# Editing a minibinder against an Mth938 domain-containing protein

The target is an Mth938 domain-containing protein, possibly a single domain of it, and the binder is a helical miniprotein of 91 residues.

Target sequence: MDKVSPKILSVSWGHLEVDGLGTGKDFRLFPGGGRAWDWSETGTRHKPGIQPADVEELISHGATTVVLSQGMDMKLHVDQATLKFLQNRGITTHVAETRQAVTIYNTLAENTPVGGLFHSTC

Starting binder: MKNKGFTEEEIEELVVQIYDAYSFLFNQKDKSEGEKKKFKEFEKLVKFLHENKDPENLEKLIRKMLKTLERFKDKYPIVREAYDYMEKLLQ

The predicted pose of the binder on its target:
């Protein structure tokens, strides 16, 4: 049974709307679902940014492609360790500004087990 | 006093510190009513900063933010860090 990654319905500063999950500022999304992305769970900061621990749940839910948003002001970094972690596991990775990341993710969600981390502020 | 008193590096670090504190406080679920009020005040200032990427009087904005963060700085190290950096800039 193939799980479908939920579509992002809208994005603006401080606001994401995800089909079936409601609204929020930050989301982690994966095949079959998603949830609010609380940076305090892993200790993430804008610098050095997204950590391997932030992407583990995406992979555990079957993502073979991952989209990482950098914020709408491009202030969220992706730690080099995270890129290496994904590469070592054969996971195709896209890194982009949040509006562009949403477009990439929604396109992939049509036919790919895609996961993503979405940050709708800075 | 406008942005002329701060270097680009200082402004970049300021923005990162403010945004880290905002993300943290946004996610605190058990805010008291007084904390909710102060968070909303801080949130308005964060939105103002985003909308006015080069605010006319950055020093005044920093002073307003410091007042809103007083409620949180002793509870949360990430907020204390941002608070201390902002005070340093005003010296």
């Amino acid at each position: 049974m193939d799980k479908v990654s939920p579509k992002i319905l809208s994005v603006s500063w401080g606001h994401l709307e995800v089909d079936g999950l409601g609204t929020g500022k930050d989301f982690r999304l994966f095949p079959g679902g998603g949830r609010a992305w609380d940076w305090s769970e892993t200790g993430t900061r804008h610098k050095p940014g997204i950590q391997p621990a932030d992407v583990e749940e995406l992979i555990s839910h079957g993502a073979t492609t991952v989209v990482l948003s950098q914020g709408m002001d491009m202030k969220l970094h992706v730690d080099q360790a995270t890129l290496k972690f994904l590469q070592n596991r054969g996971i195709t990775t896209h890194v982009a500004e949040t509006r562009q990341a949403v477009t990439i993710y929604n396109t992939l969600a049509e036919n790919t087990p895609v996961g993503g981390l979405f940050h709708s502020t800075c | 006093m406008k942005n002329k008193g701060f270097t680009e590096e200082e402004i970049e670090e300021l923005v990162v510190q403010i945004y880290d504190a905002y993300s943290f406080l946004f996610n605190q679920k058990d805010k008291s009513e007084g904390e909710k009020k102060k968070f909303k005040e801080f949130e308005k200032l964060v939105k103002f900063l985003h909308e006015n990427k080069d605010p006319e009087n950055l020093e005044k904005l920093i002073r307003k933010m410091l007042k809103t963060l007083e409620r949180f700085k002793d509870k949360y190290p990430i907020v204390r860090e941002a608070y201390d950096y902002m005070e340093k800039l005003l010296q």

The site lies mostly in loops, where the target presents basic Lys25, Arg45, Lys47 and Lys75, acidic Asp38 and Asp73, and Trp13, His46, Thr121 and Cys122. A strand contributes Asp26 and a helix Trp39.

Nothing here is measured: the structures are models, and every effect on binding is computed from the modelled interface. Each candidate is compared with the parent sequence, the best design so far. All edits are in the binder.

## 1. Positions 16 and 68

What does p.Val16Leu + p.Thr68Ser do? Val16, in helix 1, only grazes target His46 and Lys47, and Thr68, in helix 3, has no steady target contact.

Prediction: Computed binding goes up, and both edits enter the parent sequence. Leu16 rests against target Lys47, while Ser68 makes no contact. Leucine's longer reach may help, though neither edit is tested alone.

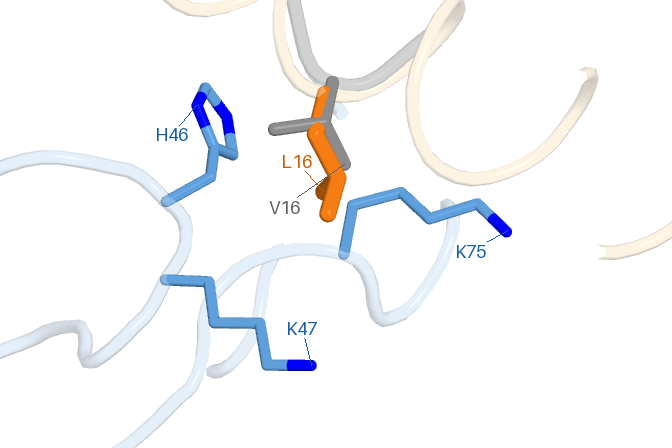
The p.Val16Leu edit near target His46, Lys47 and Lys75, with the old side chain gray, the new one orange and target residues blue. Only one of the repeated predictions is pictured each time, with dashes for its possible hydrogen bonds; only those that persist from model to model count as bonds in the text.

## 2. Positions 19 and 81

How does p.Tyr19Gln + p.Glu81His fare? Tyr19, in helix 1, lies against target His46, Lys75 and Cys122, while Glu81, in helix 4, forms a salt bridge with target Arg45.

Prediction: Computed binding goes down. Gln19 keeps only Cys122 and His81 hardly reaches Arg45, although binder Tyr22 now meets target Lys25. Losing the ring, the charge pair or both could be responsible.

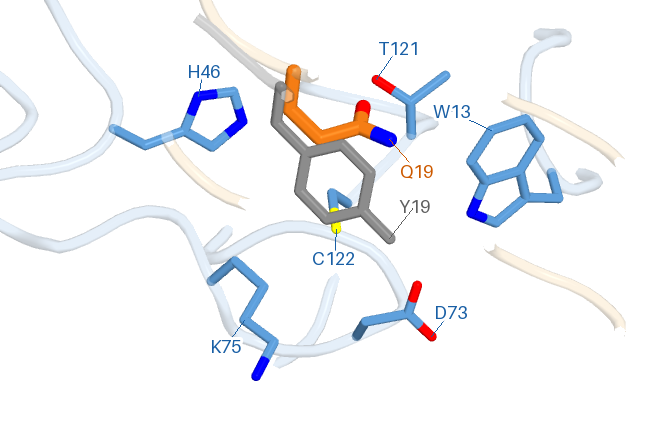
The p.Tyr19Gln edit beside target His46, Lys75 and Cys122.

## 3. Positions 15 and 67

What follows from p.Val15Gln + p.Lys67Ser? Val15, in helix 1, leans on target Lys75, and Lys67, in helix 3, has no lasting target contact.

Prediction: Computed binding goes up, so both edits are carried forward. Gln15 hydrogen-bonds to Lys75, binder Tyr22 settles against target Lys25, and Ser67 stays off the interface. An amide plausibly suits lysine's charged tip, but the gain belongs to the pair.

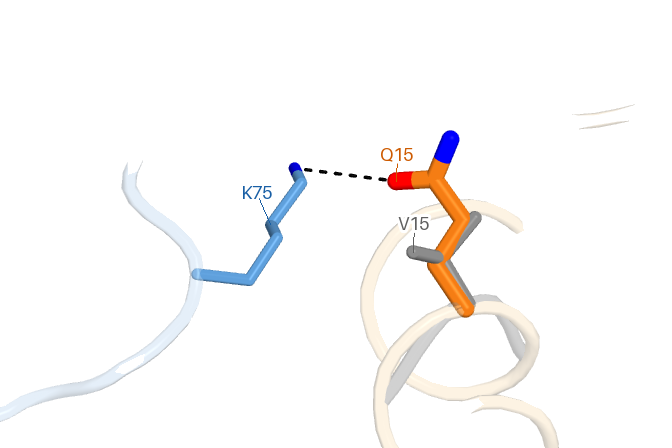
The p.Val15Gln edit next to target Lys75.

## 4. Positions 16 and 19

What happens with p.Leu16Val + p.Tyr19Phe? Leu16 touches target Lys47, and Tyr19 touches target His46, Lys75 and Cys122.

Prediction: This pair sends computed binding down. Both new residues keep the same partners, so the contacts do not explain the drop. The shorter side chain at 16 or the missing hydroxyl at 19 may matter.

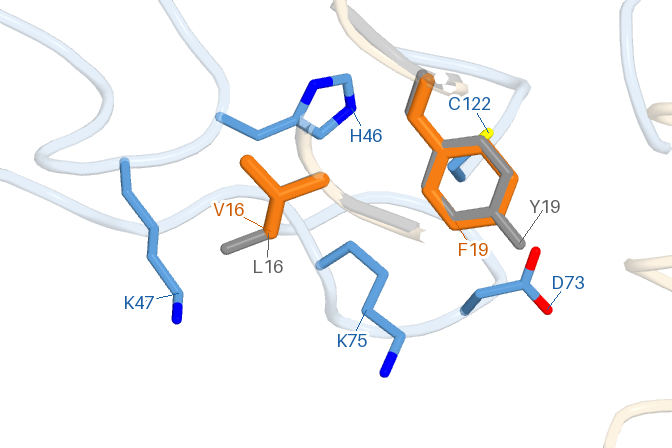
The p.Leu16Val + p.Tyr19Phe edits among target His46, Lys47, Lys75 and Cys122.

## 5. Position 81

What is the effect of p.Glu81Leu, which replaces an acid paired with target Arg45?

Prediction: Computed binding goes down. Leu81 only brushes Arg45. Since this edit stands alone, it suggests that the salt bridge contributes something a hydrocarbon side chain cannot supply.

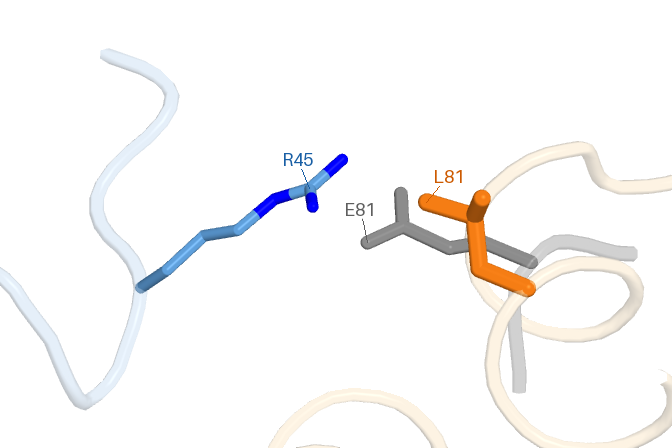
The p.Glu81Leu edit opposite target Arg45.

## 6. Position 81

How does p.Glu81Lys do? The parent sequence still has Glu81 bridged to target Arg45.

Prediction: Down goes computed binding. Lys81 finds no steady partner, and binder Asp20 also loses its salt bridge to Arg45. A positive charge probably repels the arginine and may unsettle its other pairing.

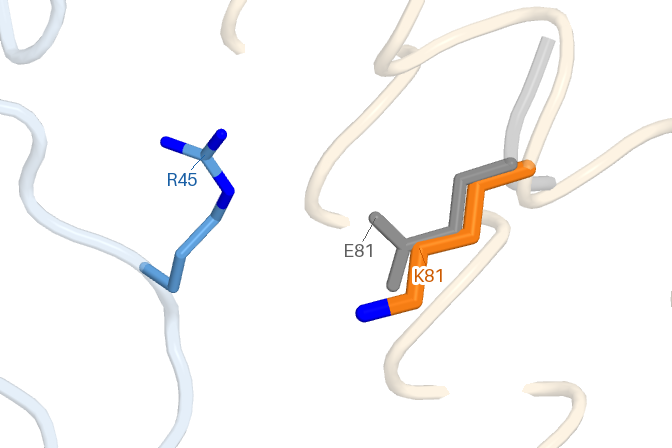
The p.Glu81Lys edit with target Arg45.

## 7. Positions 26 and 27

What comes of p.Phe26Arg + p.Asn27His? In helix 1, Phe26 rests on target Lys25 and Asn27 on target Asp38.

Prediction: Computed binding goes down sharply. Arg26 still lies against Lys25, and His27 hydrogen-bonds to target Asp26. However, binder Asp20 loses its bridge to target Arg45, and binder Tyr22 leaves Lys25. Placing arginine beside lysine may be costly, though the histidine could share the blame.

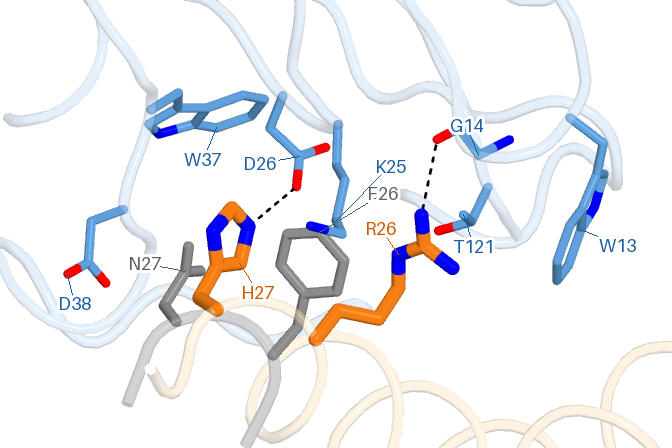
The p.Phe26Arg + p.Asn27His edits near target Lys25, Asp26 and Asp38.

## 8. Position 19

What does p.Tyr19His do to a position that contacts target His46, Lys75 and Cys122?

Prediction: Computed binding holds about level, and the parent sequence stays. His19 touches target Trp13 and Cys122. Binder Glu12 gains packing against target Lys75 and binder Ser23 a hydrogen bond to target Lys25, while binder Lys47 leaves Trp13. These shifts may offset one another, letting a smaller polar ring serve.

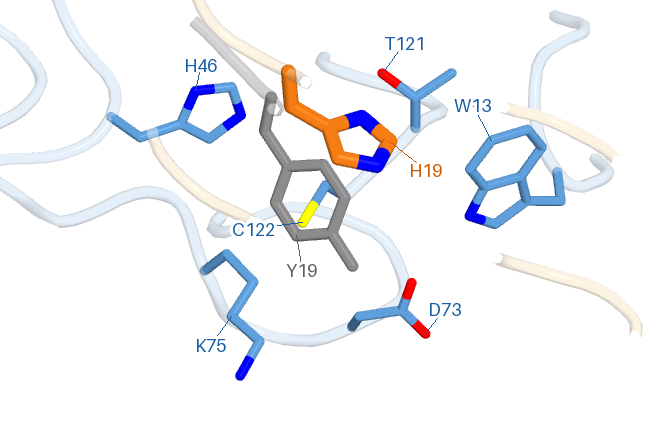
The p.Tyr19His edit amid target Trp13, His46, Lys75 and Cys122.

## 9. Positions 20 and 26

How does p.Asp20Leu + p.Phe26Glu turn out? Asp20, in helix 1, packs against and forms a salt bridge with target Arg45, and hydrogen-bonds to the backbone and side chain of target His46. Phe26 covers target Lys25.

Prediction: Computed binding goes far down, and the binder can no longer be placed reliably. Leucine cannot reproduce aspartate's polar bonds, which is a likely cause, but the ring at 26 is removed too.

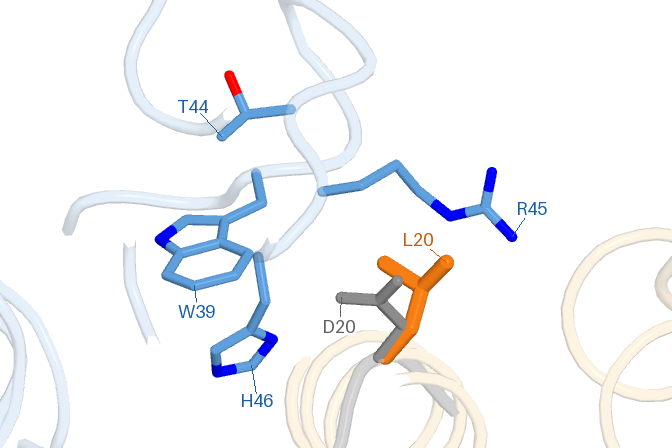
The p.Asp20Leu edit, laid onto the parent sequence's pose, beside target Arg45 and His46.

## 10. Positions 16 and 17

What results from p.Leu16Val + p.Gln17His? Leu16 sits against target Lys47, and its neighbour Gln17 just skims target Arg45.

Prediction: Computed binding goes down by a large margin. Val16 scarcely reaches Lys47, and His17 has no steady contact. Binder Asp20 loses its bridge to Arg45, and binder Tyr22 parts from target Lys25. Both returns to valine accompany a loss, hinting that leucine fits better, though each includes another edit.

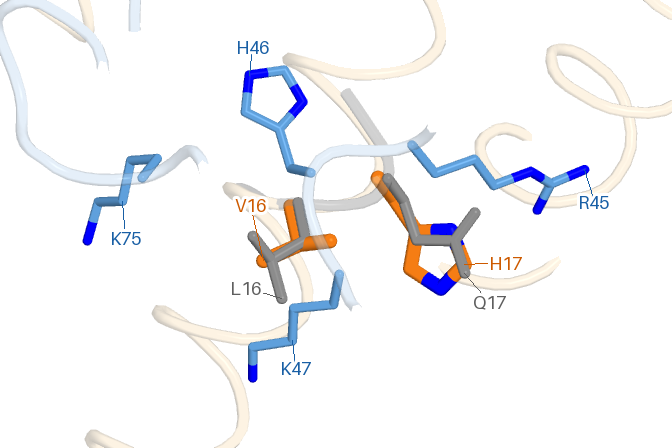
The p.Leu16Val + p.Gln17His edits facing target Arg45, His46 and Lys47.

## 11. Position 12

What about p.Glu12Lys? Glu12, in helix 1, makes a salt bridge with target Lys75.

Prediction: The edit takes computed binding down. Lys12 holds no target contact. Farther along the helix, Asp20 loses its bridge to target Arg45 and Tyr22 its contact with target Lys25. Turning attraction into repulsion may shift the helix on the site.

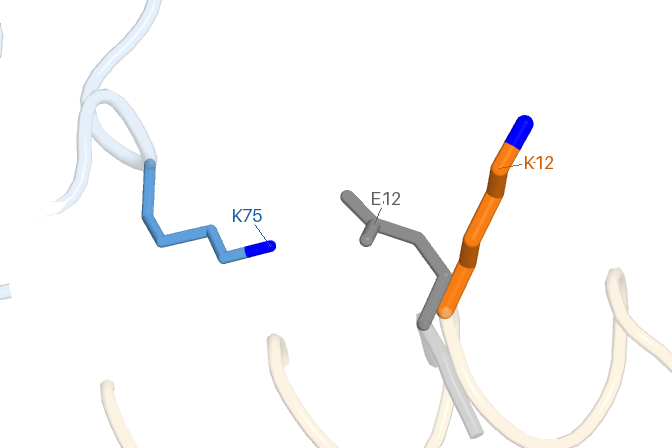
The p.Glu12Lys edit alongside target Lys75.

## 12. Positions 20 and 47

Where does p.Asp20His + p.Lys47Ile lead? Asp20 bonds to target Arg45 and His46, while the binder's own Lys47, in helix 2, lies on target Trp13.

Prediction: Computed binding goes steeply down, with no dependable model of the complex. Histidine can form hydrogen bonds but lacks aspartate's negative charge and compact shape. Both replacements of Asp20 end this way, pointing to it as an anchor, although neither is made alone.

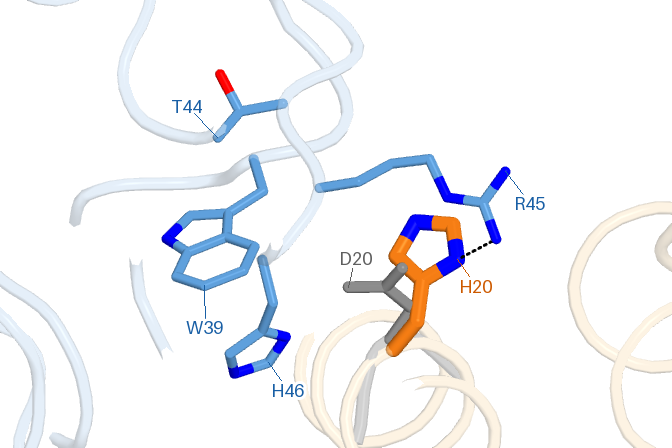
The p.Asp20His edit close to target Arg45 and His46.

## 13. Position 23

What does p.Ser23Gln change? Ser23, in helix 1, makes only glancing contact with target Lys25, Asp26 and Trp39.

Prediction: Computed binding goes up, and Gln23 joins the parent sequence. It hydrogen-bonds to Lys25 and Asp26 and rests on Trp39, although binder His50 gives up a hydrogen bond to target Trp13. Glutamine seems to span a gap that serine leaves, with an amide able to both donate and accept hydrogen bonds.

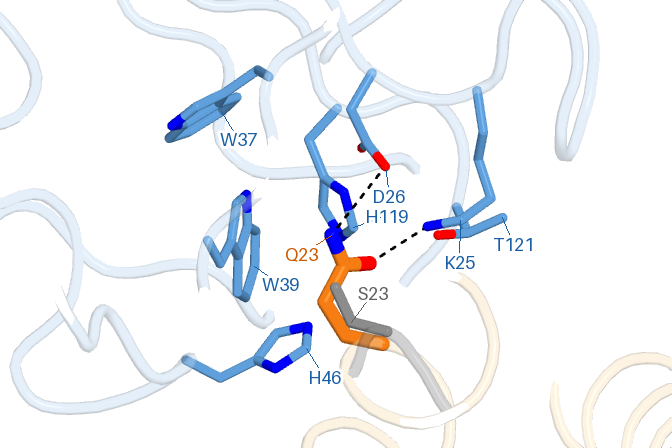
The p.Ser23Gln edit among target Lys25, Asp26 and Trp39.

## 14. Position 23

How does p.Gln23Asp compare? Gln23 bonds to target Lys25 and Asp26 and lies against target Trp39.

Prediction: Computed binding goes down. Asp23 forms a salt bridge with Lys25 and hydrogen bonds to target His46 and Thr121, but abandons Asp26 and Trp39. Binder Tyr22 and Val46 lose target Trp13, and binder Asn27 loses target Asp38. The shorter acid apparently gains its bonds at the expense of the surrounding fit.

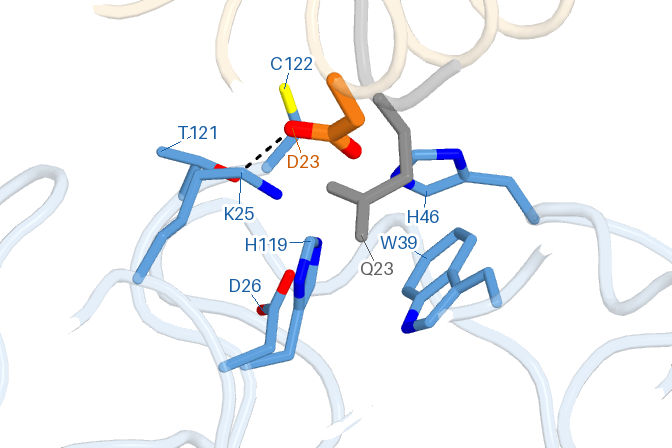
The p.Gln23Asp edit with target Lys25, Asp26, Trp39, His46 and Thr121.

## 15. Positions 22 and 81

What does p.Tyr22Thr + p.Glu81Gln bring? Tyr22, in helix 1, spreads across target Trp13, Lys25 and Thr121, and Glu81 pairs with target Arg45.

Prediction: With these edits, computed binding goes down. Neither new residue contacts the target steadily. Binder Asp20 loses its bridge to Arg45 and binder Val46 leaves Trp13, though binder His50 gains target Met72. Threonine is probably too small and glutamine lacks the charge, but their effects cannot be separated.

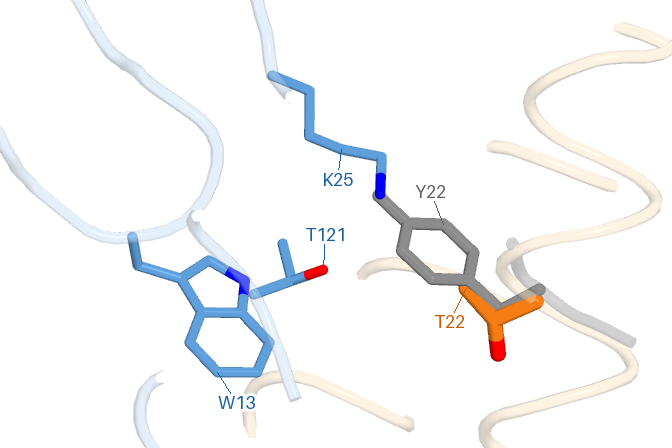
The p.Tyr22Thr edit near target Trp13, Lys25 and Thr121.

## 16. Positions 23 and 26

What happens under p.Gln23Arg + p.Phe26Leu? Gln23 engages target Lys25, Asp26 and Trp39, and Phe26 also touches Lys25.

Prediction: Computed binding goes a long way down. Arg23 keeps only Trp39, while Leu26 stays on Lys25. Binder Tyr22 loses target Trp13, Lys25 and Thr121, though binder His50 regains its hydrogen bond to Trp13. A bulky cation near Lys25, the missing ring or both may disrupt this patch.

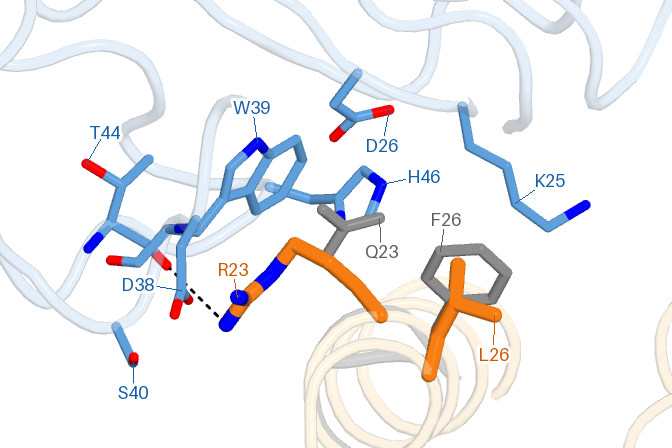
The p.Gln23Arg + p.Phe26Leu edits around target Lys25, Asp26 and Trp39.

## 17. Positions 50 and 78

How does p.His50Met + p.Ile78Tyr perform? His50, in helix 2, touches target Trp13 and Asp73 and hydrogen-bonds to the latter. Ile78, in helix 4, rests on target Arg45.

Prediction: Computed binding is essentially unchanged, and neither edit is kept. Both residues retain their packing partners, but Met50 lacks the hydrogen bond. Binder Tyr19 gains Asp73, while binder Asn27 loses target Asp38 and binder Val46 loses Trp13. Packing may suffice here, unless the edits cancel out.

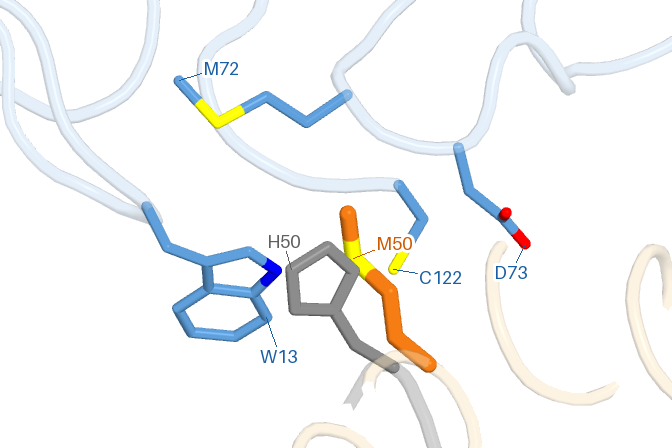
The p.His50Met edit beside target Trp13, Met72 and Asp73.

## What the predictions favor

The best design is candidate 13, carrying p.Val15Gln + p.Leu-free changes at no other sites than those listed here: p.Val16Leu + p.Ser23Gln + p.Lys67Ser + p.Thr68Ser. Its computed binding is far above that of the starting binder, and its interface is modelled with confidence.

Final binder: MKNKGFTEEEIEELQLQIYDAYQFLFNQKDKSEGEKKKFKEFEKLVKFLHENKDPENLEKLIRKMLSSLERFKDKYPIVREAYDYMEKLLQ

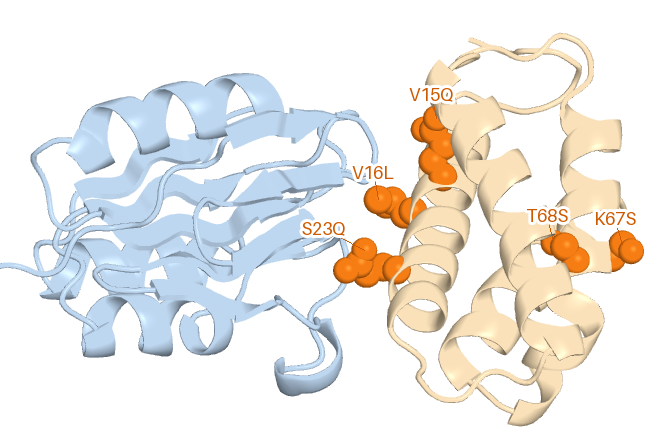
The final complex, with the target pale blue, the binder pale orange and side chains that differ from the start as orange spheres.

Helix 1 carries most of the interface, and the predictions favor acids facing the target's basic loops: Glu12 for Lys75, and Asp20, joined by Glu81 from helix 4, for Arg45. They also favor a long, neutral amide at binder position 23, reaching target Lys25, Asp26 and Trp39. Binder Gln15 and Leu16, facing target Lys75 and Lys47, look useful, though each arrives with a second edit.

Tyrosine or histidine serves at binder position 19. The rings of Tyr22 and Phe26 appear worth keeping around target Lys25, on evidence from paired edits only. In helix 2, Val46, Lys47 and His50 cover target Trp13, while nearby binder Lys53 pairs with target Asp73. Binder positions 50 and 78 tolerate methionine and tyrosine together.

The predictions argue against reversing the charge at binder positions 12 or 81, removing the acid at 20 or 81, and crowding target Lys25 with arginine. They also disfavor aspartate at 23, where a new salt bridge comes at the cost of neighbouring contacts.